# Nanobody design against a bacterial coiled coil domain-containing protein

Target, a coiled coil domain-containing protein from bacteria: MSKKDELVHEIKAQIDEWSAEIEILEKQIEKAKPDIKVKQEEQLSLLRNKYYEAKQKLLDVQSSSEEAWDDIKEGIEDSWKSIQSAFSKALLRFK

Starting nanobody, numbered sequentially along the chain: QVQLQESGGGLVQAGGSLRLSCAASGNTRRLLVMGWYRQAPGKEREFVAAISRFLETDYADSVKGRFTISRDNAKNTVYLQMNSLKPEDTAVYYCASIVRNYWGQGTQVTVSS

Computed backbone of the complex, before any changes:
């Protein structure tokens, strides 16, 4: 499996897990008290934004040619790591 | 479909140290944020520390500077290093996944004066 294919597989798997986490949180927030709900919806919005950024990153990787991949891979991997870190920080707020 | 197993609890003198472990098995891809909670007799369960898959951490104020949470993603194991233990730290310590609400059985930590 190429490094590009490995990254595509990783991003797809992460998107699936993030979608599932967001669904669980949506159900929990629906049942929360109003003041808690407002705070949690702000954090949920951040999670959704990072989920959408991950989907766009997947498209960027999938649309790159093999010839272009060597030139852009480090920047894409760094951006992907940043997206994962930001999602994880937002998720910690639901403790 | 996820099992969490704590270990490392025991009896220790005040000022001493313990290291707790939490081994996860099953579908561990779903364990994005893991944490430790504790419950002393007659008290409500309280948050101790949490760690994300990307090693970001958060701590309760009462344990900051004394406890360190860490994570080995390859082993699916979360650790809690507890230093400078006080009698007030005596509790059953539980490993948990934060969003998925999986819980371990708990491990007893007793700190004698």

All structures and binding changes described here are computer predictions, with no laboratory measurement behind them.

## 1. Arg53 to Lys

Mutating the binder's Arg53 to Lys, in CDR2, leaves computed binding about the same. The arginine only grazes the target's Gln14, and the lysine only grazes its Glu17. Neither forms a firm contact at this stage, which may explain why one positive side chain can stand in for the other. The starting sequence remains the working design.

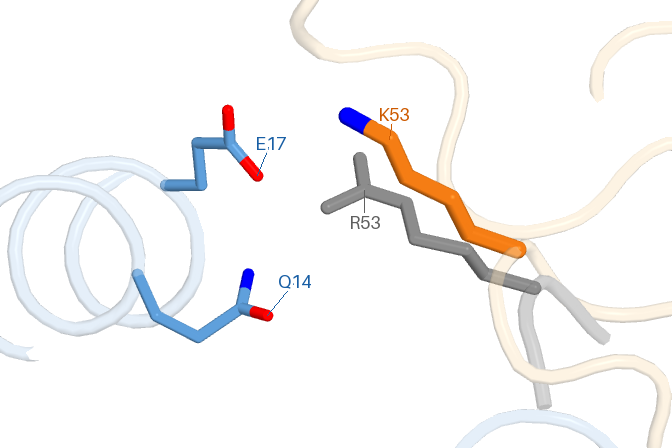
Arg53 (gray) to Lys (orange), with the target's Gln14 and Glu17 in blue. Here and below, any dashes link polar atoms that lie close in one sampled model; the description keeps to bonds found in a majority of the models.

## 2. Phe54 to Met

With CDR2's Phe54 changed to Met, the nanobody is predicted to bind better. Phenylalanine rests against the target's Gln84, while methionine also reaches Ser88, perhaps because a flexible chain follows the helix more closely than a rigid ring.

Other contacts shift too. The binder's Arg53 gains a salt bridge to target Glu17, and Val99 gains a backbone hydrogen bond to target Gln28. Binder Arg100 loses its bridge to Glu17 and its packing against Glu21, and Val33 leaves target Leu92. This mutant becomes the working design.

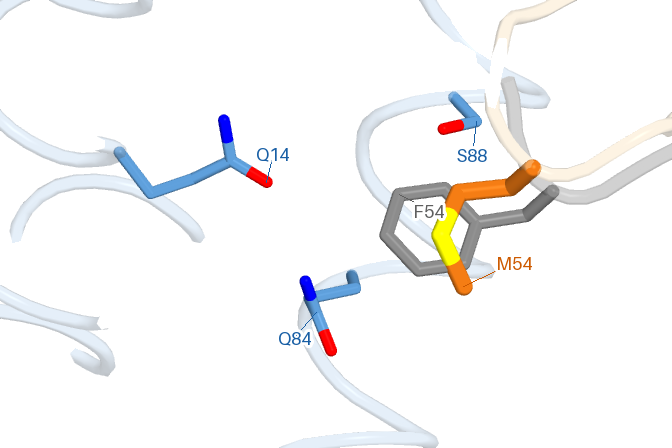
Phe54 to Met, with target residues Gln14, Gln84 and Ser88.

## 3. Ile98 to Tyr

The CDR3 mutant Ile98 to Tyr underperforms in silico. Isoleucine lies against the target's Lys95. Tyrosine keeps that contact, adds the target's Leu25 and Phe94, and hydrogen bonds to the Phe94 backbone. The added contacts do not explain the decline, though the ring may be awkward to accommodate. Ile98 stays.

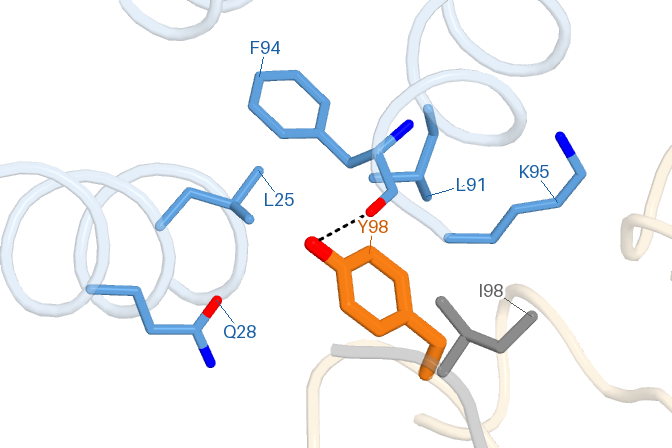
Ile98 to Tyr, with Leu25, Gln28, Leu91, Phe94 and Lys95 of the target.

## 4. Asp58 to Trp

Computed binding goes down sharply when Asp58 in CDR2 is mutated to Trp. Aspartate sits against the target's Lys95 and forms a salt bridge with it. Tryptophan gives up both interactions and lies on target Lys89 and Leu92 instead, while the binder's Met54, Glu56 and Val99 each lose a contact. The new nonpolar surface apparently cannot make up for the lost charge pair, and Asp58 is kept.

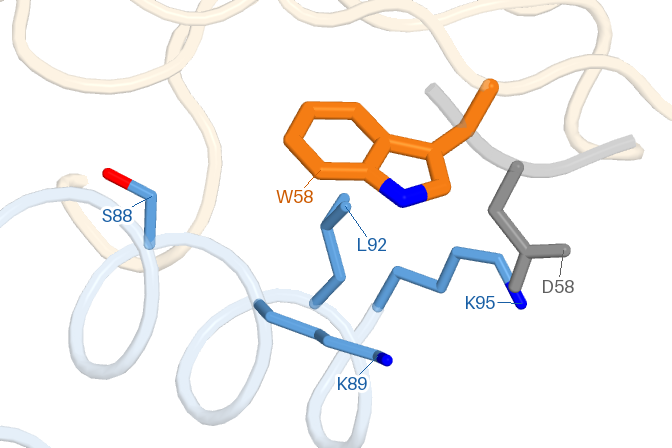
Asp58 to Trp, with the target's Ser88, Lys89, Leu92 and Lys95.

## 5. Ile98 to Leu

Changing the binder's Ile98 to Leu makes little difference to predicted binding. Both isomers rest against the target's Lys95, whose long hydrocarbon stem is a reasonable partner for an aliphatic side chain. Size seems to matter more here than the position of the branch. The working design keeps isoleucine.

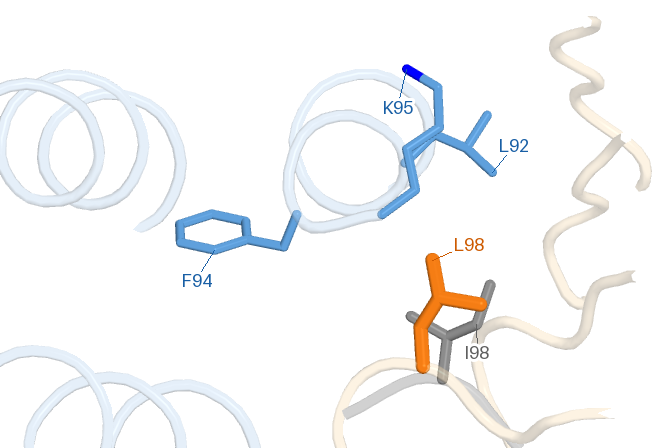
Ile98 to Leu, near target residues Leu92, Phe94 and Lys95.

## 6. Val99 to Thr

The mutant with Val99 to Thr in CDR3 is predicted to bind worse. Valine contacts the target's Glu21, Ile24, Leu25 and Leu91. Threonine keeps the backbone hydrogen bond to target Gln28 and adds a hydrogen bond to Glu21, but loses touch with Ile24 and Leu91. The two side chains have similar shapes, so the likely cost is placing a hydroxyl on a largely hydrophobic patch. Val99 is retained.

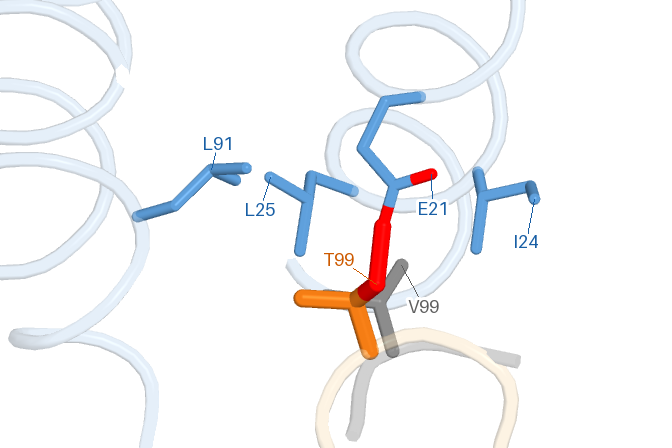
Val99 to Thr, with the target's Glu21, Ile24, Leu25 and Leu91.

## 7. Glu56 to Gln

Mutating Glu56 to Gln in CDR2 makes computed binding go up. Glutamate hydrogen bonds to the target's Ser85 and leans on Lys89. Glutamine keeps these contacts, packs against and hydrogen bonds to target Ser88, and bonds to the backbone at Ser85 and Lys89. An amide can donate as well as accept hydrogen bonds, which probably suits this serine-bearing stretch of helix.

Nearby, the binder's Ser52 gains a hydrogen bond to Ser88, and Met54 gains contact with Ser85. Gln56 joins Met54 in the working design.

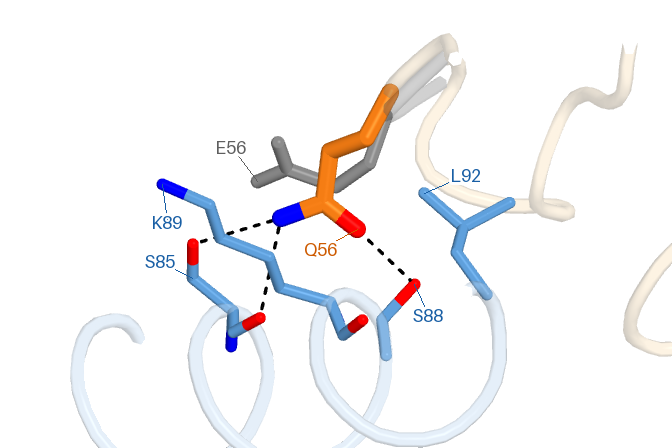
Glu56 to Gln, with target residues Ser85, Ser88, Lys89 and Leu92.

## 8. Arg30 to Asp

Arg30 to Asp, in CDR1, underperforms badly in silico. Arginine lies against the target's Glu17, whereas aspartate only brushes Glu21. The mutation brings a negative charge toward an acidic surface, so repulsion is a plausible cause. The effect also reaches CDR2, where Ser52 and Gln56 lose their hydrogen bonds to target Ser88. The working design keeps Arg30.

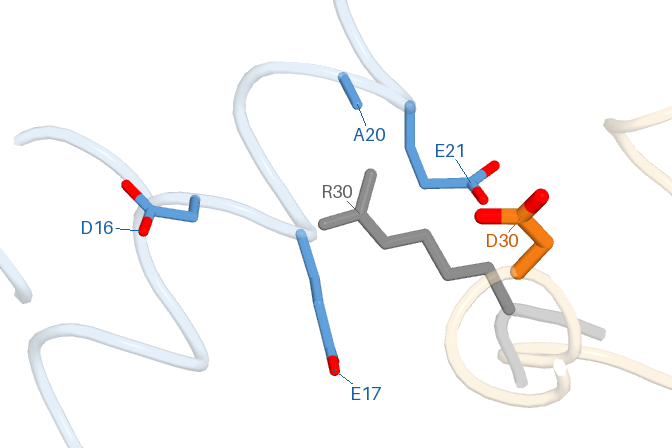
Arg30 to Asp, beside the target's Asp16, Glu17, Ala20 and Glu21.

## 9. Ser52 to Thr

The CDR2 mutation Ser52 to Thr gives a nanobody that outperforms the working design in silico. Both residues hydrogen bond to the target's Ser88 and sit against Leu92, so the contacts alone do not account for the gain. The extra methyl group may fill space near the leucine or hold the hydroxyl steadier. Thr52 is carried forward with Met54 and Gln56.

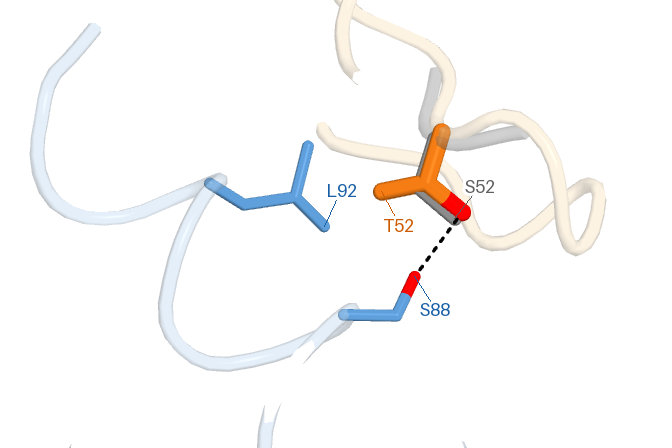
Ser52 to Thr, with Ser88 and Leu92 of the target.

## 10. Val99 to Ile

Predicted binding holds roughly level when the binder's Val99 becomes Ile. In the current working design, valine contacts the target's Glu21, Ile24 and Leu25, and its backbone bonds to Gln28. Isoleucine preserves all of this and also reaches target Leu91. The patch appears to accept a slightly larger hydrophobic residue without rewarding it, and valine stays.

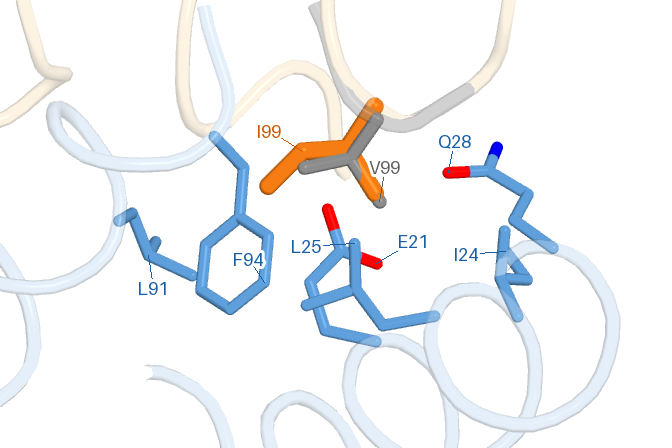
Val99 to Ile, with the target's Glu21, Ile24, Leu25, Gln28, Leu91 and Phe94.

## 11. Thr52 to Gly

With the binder's Thr52 mutated to Gly, computed binding goes down steeply. Lacking a side chain, glycine cannot replace the hydroxyl's bond to target Ser88 and makes only glancing contact with Ser88 and Leu92. The binder's Arg30, Met54 and Gln56 also lose packing contacts. This suggests that a small hydroxyl-bearing residue helps seat the loop, and Thr52 is kept.

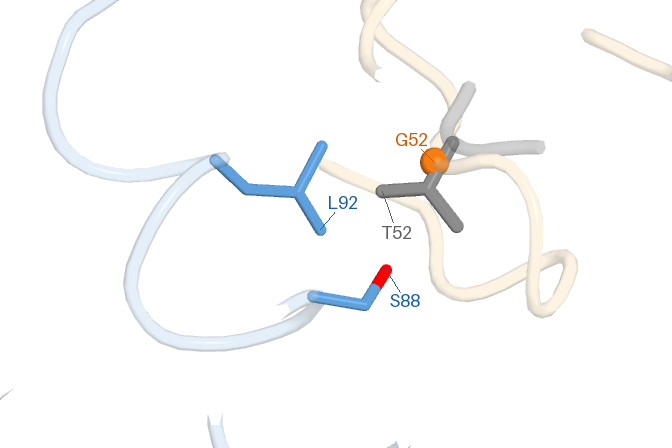
Thr52 to Gly, facing target residues Ser88 and Leu92.

## 12. Met54 to Gln

The binder mutant Met54 to Gln is predicted to bind far worse. Methionine spans the target's Gln84, Ser85 and Ser88, while glutamine contacts only Ser88 and hydrogen bonds to it. At the same time, the binder's Thr52 and Gln56 lose their own bonds to that serine. The new amide may compete with its neighbors while covering less of the helix. Met54 remains.

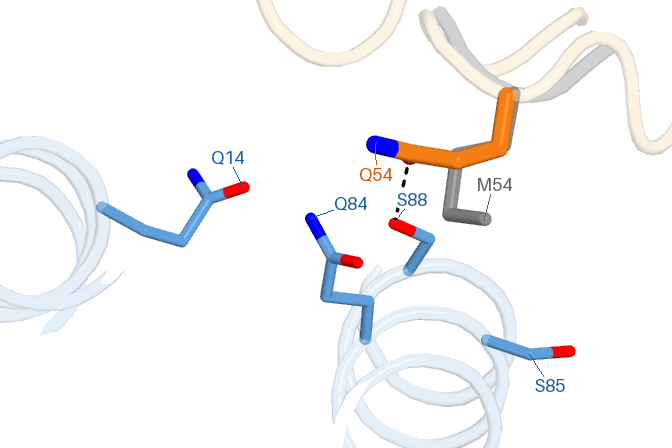
Met54 to Gln, with the target's Gln14, Gln84, Ser85 and Ser88.

## 13. Arg53 to Leu

Replacing the binder's Arg53 with Leu sends computed binding down by a wide margin. Arginine now forms a salt bridge with the target's Glu17, and leucine finds no lasting contact. The hydrogen bonds from binder Thr52 and Gln56 to target Ser88 disappear as well. Positive charge seems valuable here, in keeping with the tolerance for lysine in mutant 1, although that mutant predates the bridge. Arg53 is retained.

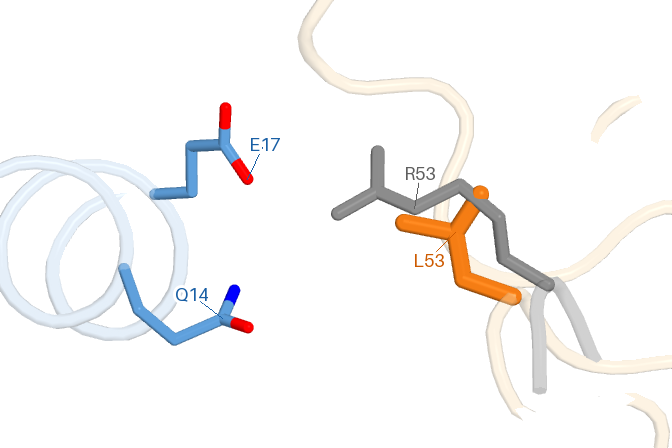
Arg53 to Leu, with target residues Gln14 and Glu17.

## 14. Leu32 to Tyr

In CDR1, Leu32 to Tyr underperforms the working design in silico. Leucine touches the target's Glu21 and Leu91, bridging two helical segments. Tyrosine keeps both contacts and adds packing and a hydrogen bond with target Glu17, but the binder's Val99 loses contact with Glu21. The larger ring may crowd the site, though the contacts give no clear answer. Leu32 stays.

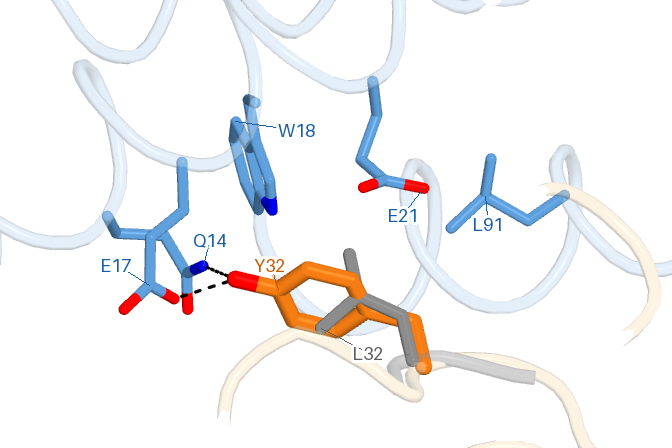
Leu32 to Tyr, with the target's Gln14, Glu17, Trp18, Glu21 and Leu91.

## 15. Arg30 to Asn

Computed binding is essentially unchanged by mutating the binder's Arg30 to Asn. Arginine's packing against target Glu17 gives way to faint contacts with Glu17 and Glu21. Asparagine is close to aspartate in size but neutral, so the large drop in mutant 8 probably reflects the added negative charge more than the missing arginine. The working design is unaltered.

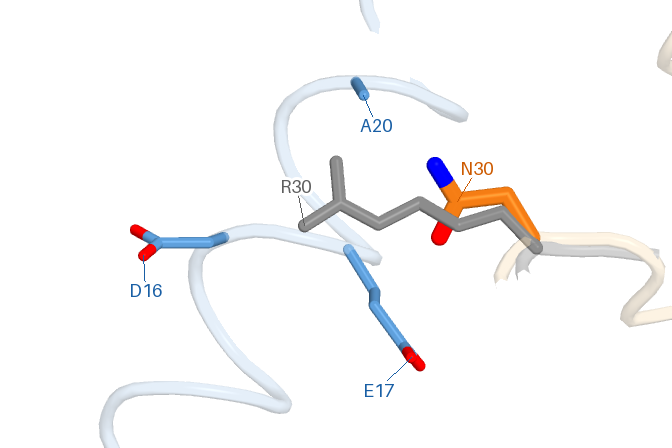
Arg30 to Asn, near Asp16, Glu17 and Ala20 of the target.

## 16. Met54 to Asn

When the binder's Met54 is changed to Asn, the mutant is predicted to bind much worse. Methionine's packing along target Gln84, Ser85 and Ser88 is replaced by a hydrogen bond to Ser88. As with glutamine at this position, the binder's Thr52 and Gln56 lose their bonds to that serine. Both amides point to a preference for nonpolar packing here, even though the target residues are polar. Met54 is kept.

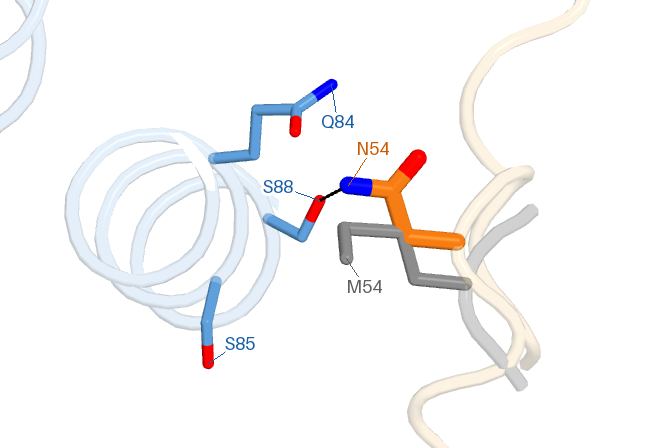
Met54 to Asn, with the target's Gln84, Ser85 and Ser88.

## 17. Ile98 to Tyr

Ile98 to Tyr, this time in a binder carrying Thr52 and Gln56, underperforms heavily in silico. Tyrosine adds target Phe94 to isoleucine's contact with Lys95, but lacks the Leu25 contact and backbone hydrogen bond seen in mutant 3. The binder's Arg30 also leaves target Glu17. A decline in both backgrounds suggests that the ring fits poorly, and Ile98 stays.

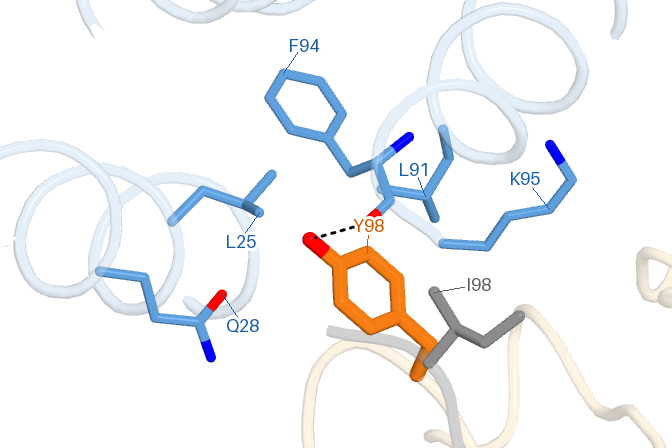
Ile98 to Tyr, with target residues Leu25, Gln28, Leu91, Phe94 and Lys95.

## Final design

The best design is mutant 9, which combines Phe54 to Met, Glu56 to Gln and Ser52 to Thr, all in CDR2. It is predicted to bind far better than the starting nanobody, and its interface is modelled with confidence.

Final sequence: QVQLQESGGGLVQAGGSLRLSCAASGNTRRLLVMGWYRQAPGKEREFVAAITRMLQTDYADSVKGRFTISRDNAKNTVYLQMNSLKPEDTAVYYCASIVRNYWGQGTQVTVSS

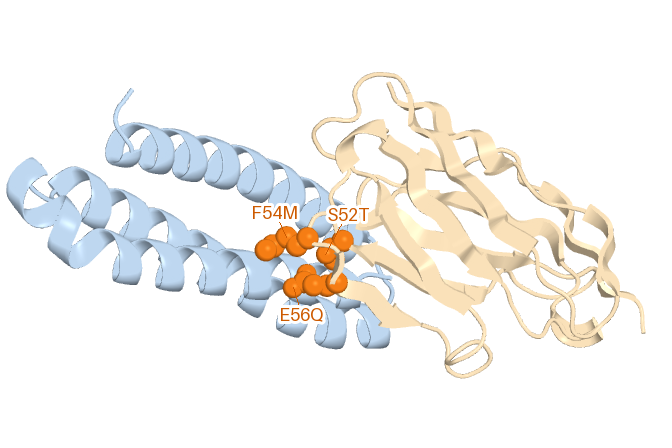
The final complex, with the target in pale blue, the binder in pale orange and the mutated side chains as orange spheres.

## What the target wants from a binder

Along the target helix from Gln84 to Leu92, the predictions favor a closely fitted CDR2: threonine at binder position 52, flexible nonpolar methionine at 54 and a neutral amide at 56. The hydrogen bonds from Thr52 and Gln56 to target Ser88 appear central, since several of the poorest mutants lose them.

They also favor complementary charges, with binder Arg53 facing target Glu17 and Asp58 facing Lys95. The binder's Arg100 pairs with Glu21 and its framework Phe47 rests on Lys95, though neither is varied here. Medium-sized aliphatic side chains suit the other main contacts: Leu32 against target Glu21 and Leu91, Ile or Leu at 98 against Lys95, and Val or Ile at 99 against Ile24 and Leu25.

The predictions argue against negative charge at binder position 30, glycine at 52, leucine at 53, amides at 54, threonine at 99, and bulky aromatics at 32, 58 or 98. Several of these add a hydrogen bond or extra contacts yet lower computed binding, so a new interaction has to be weighed against the ones it disturbs.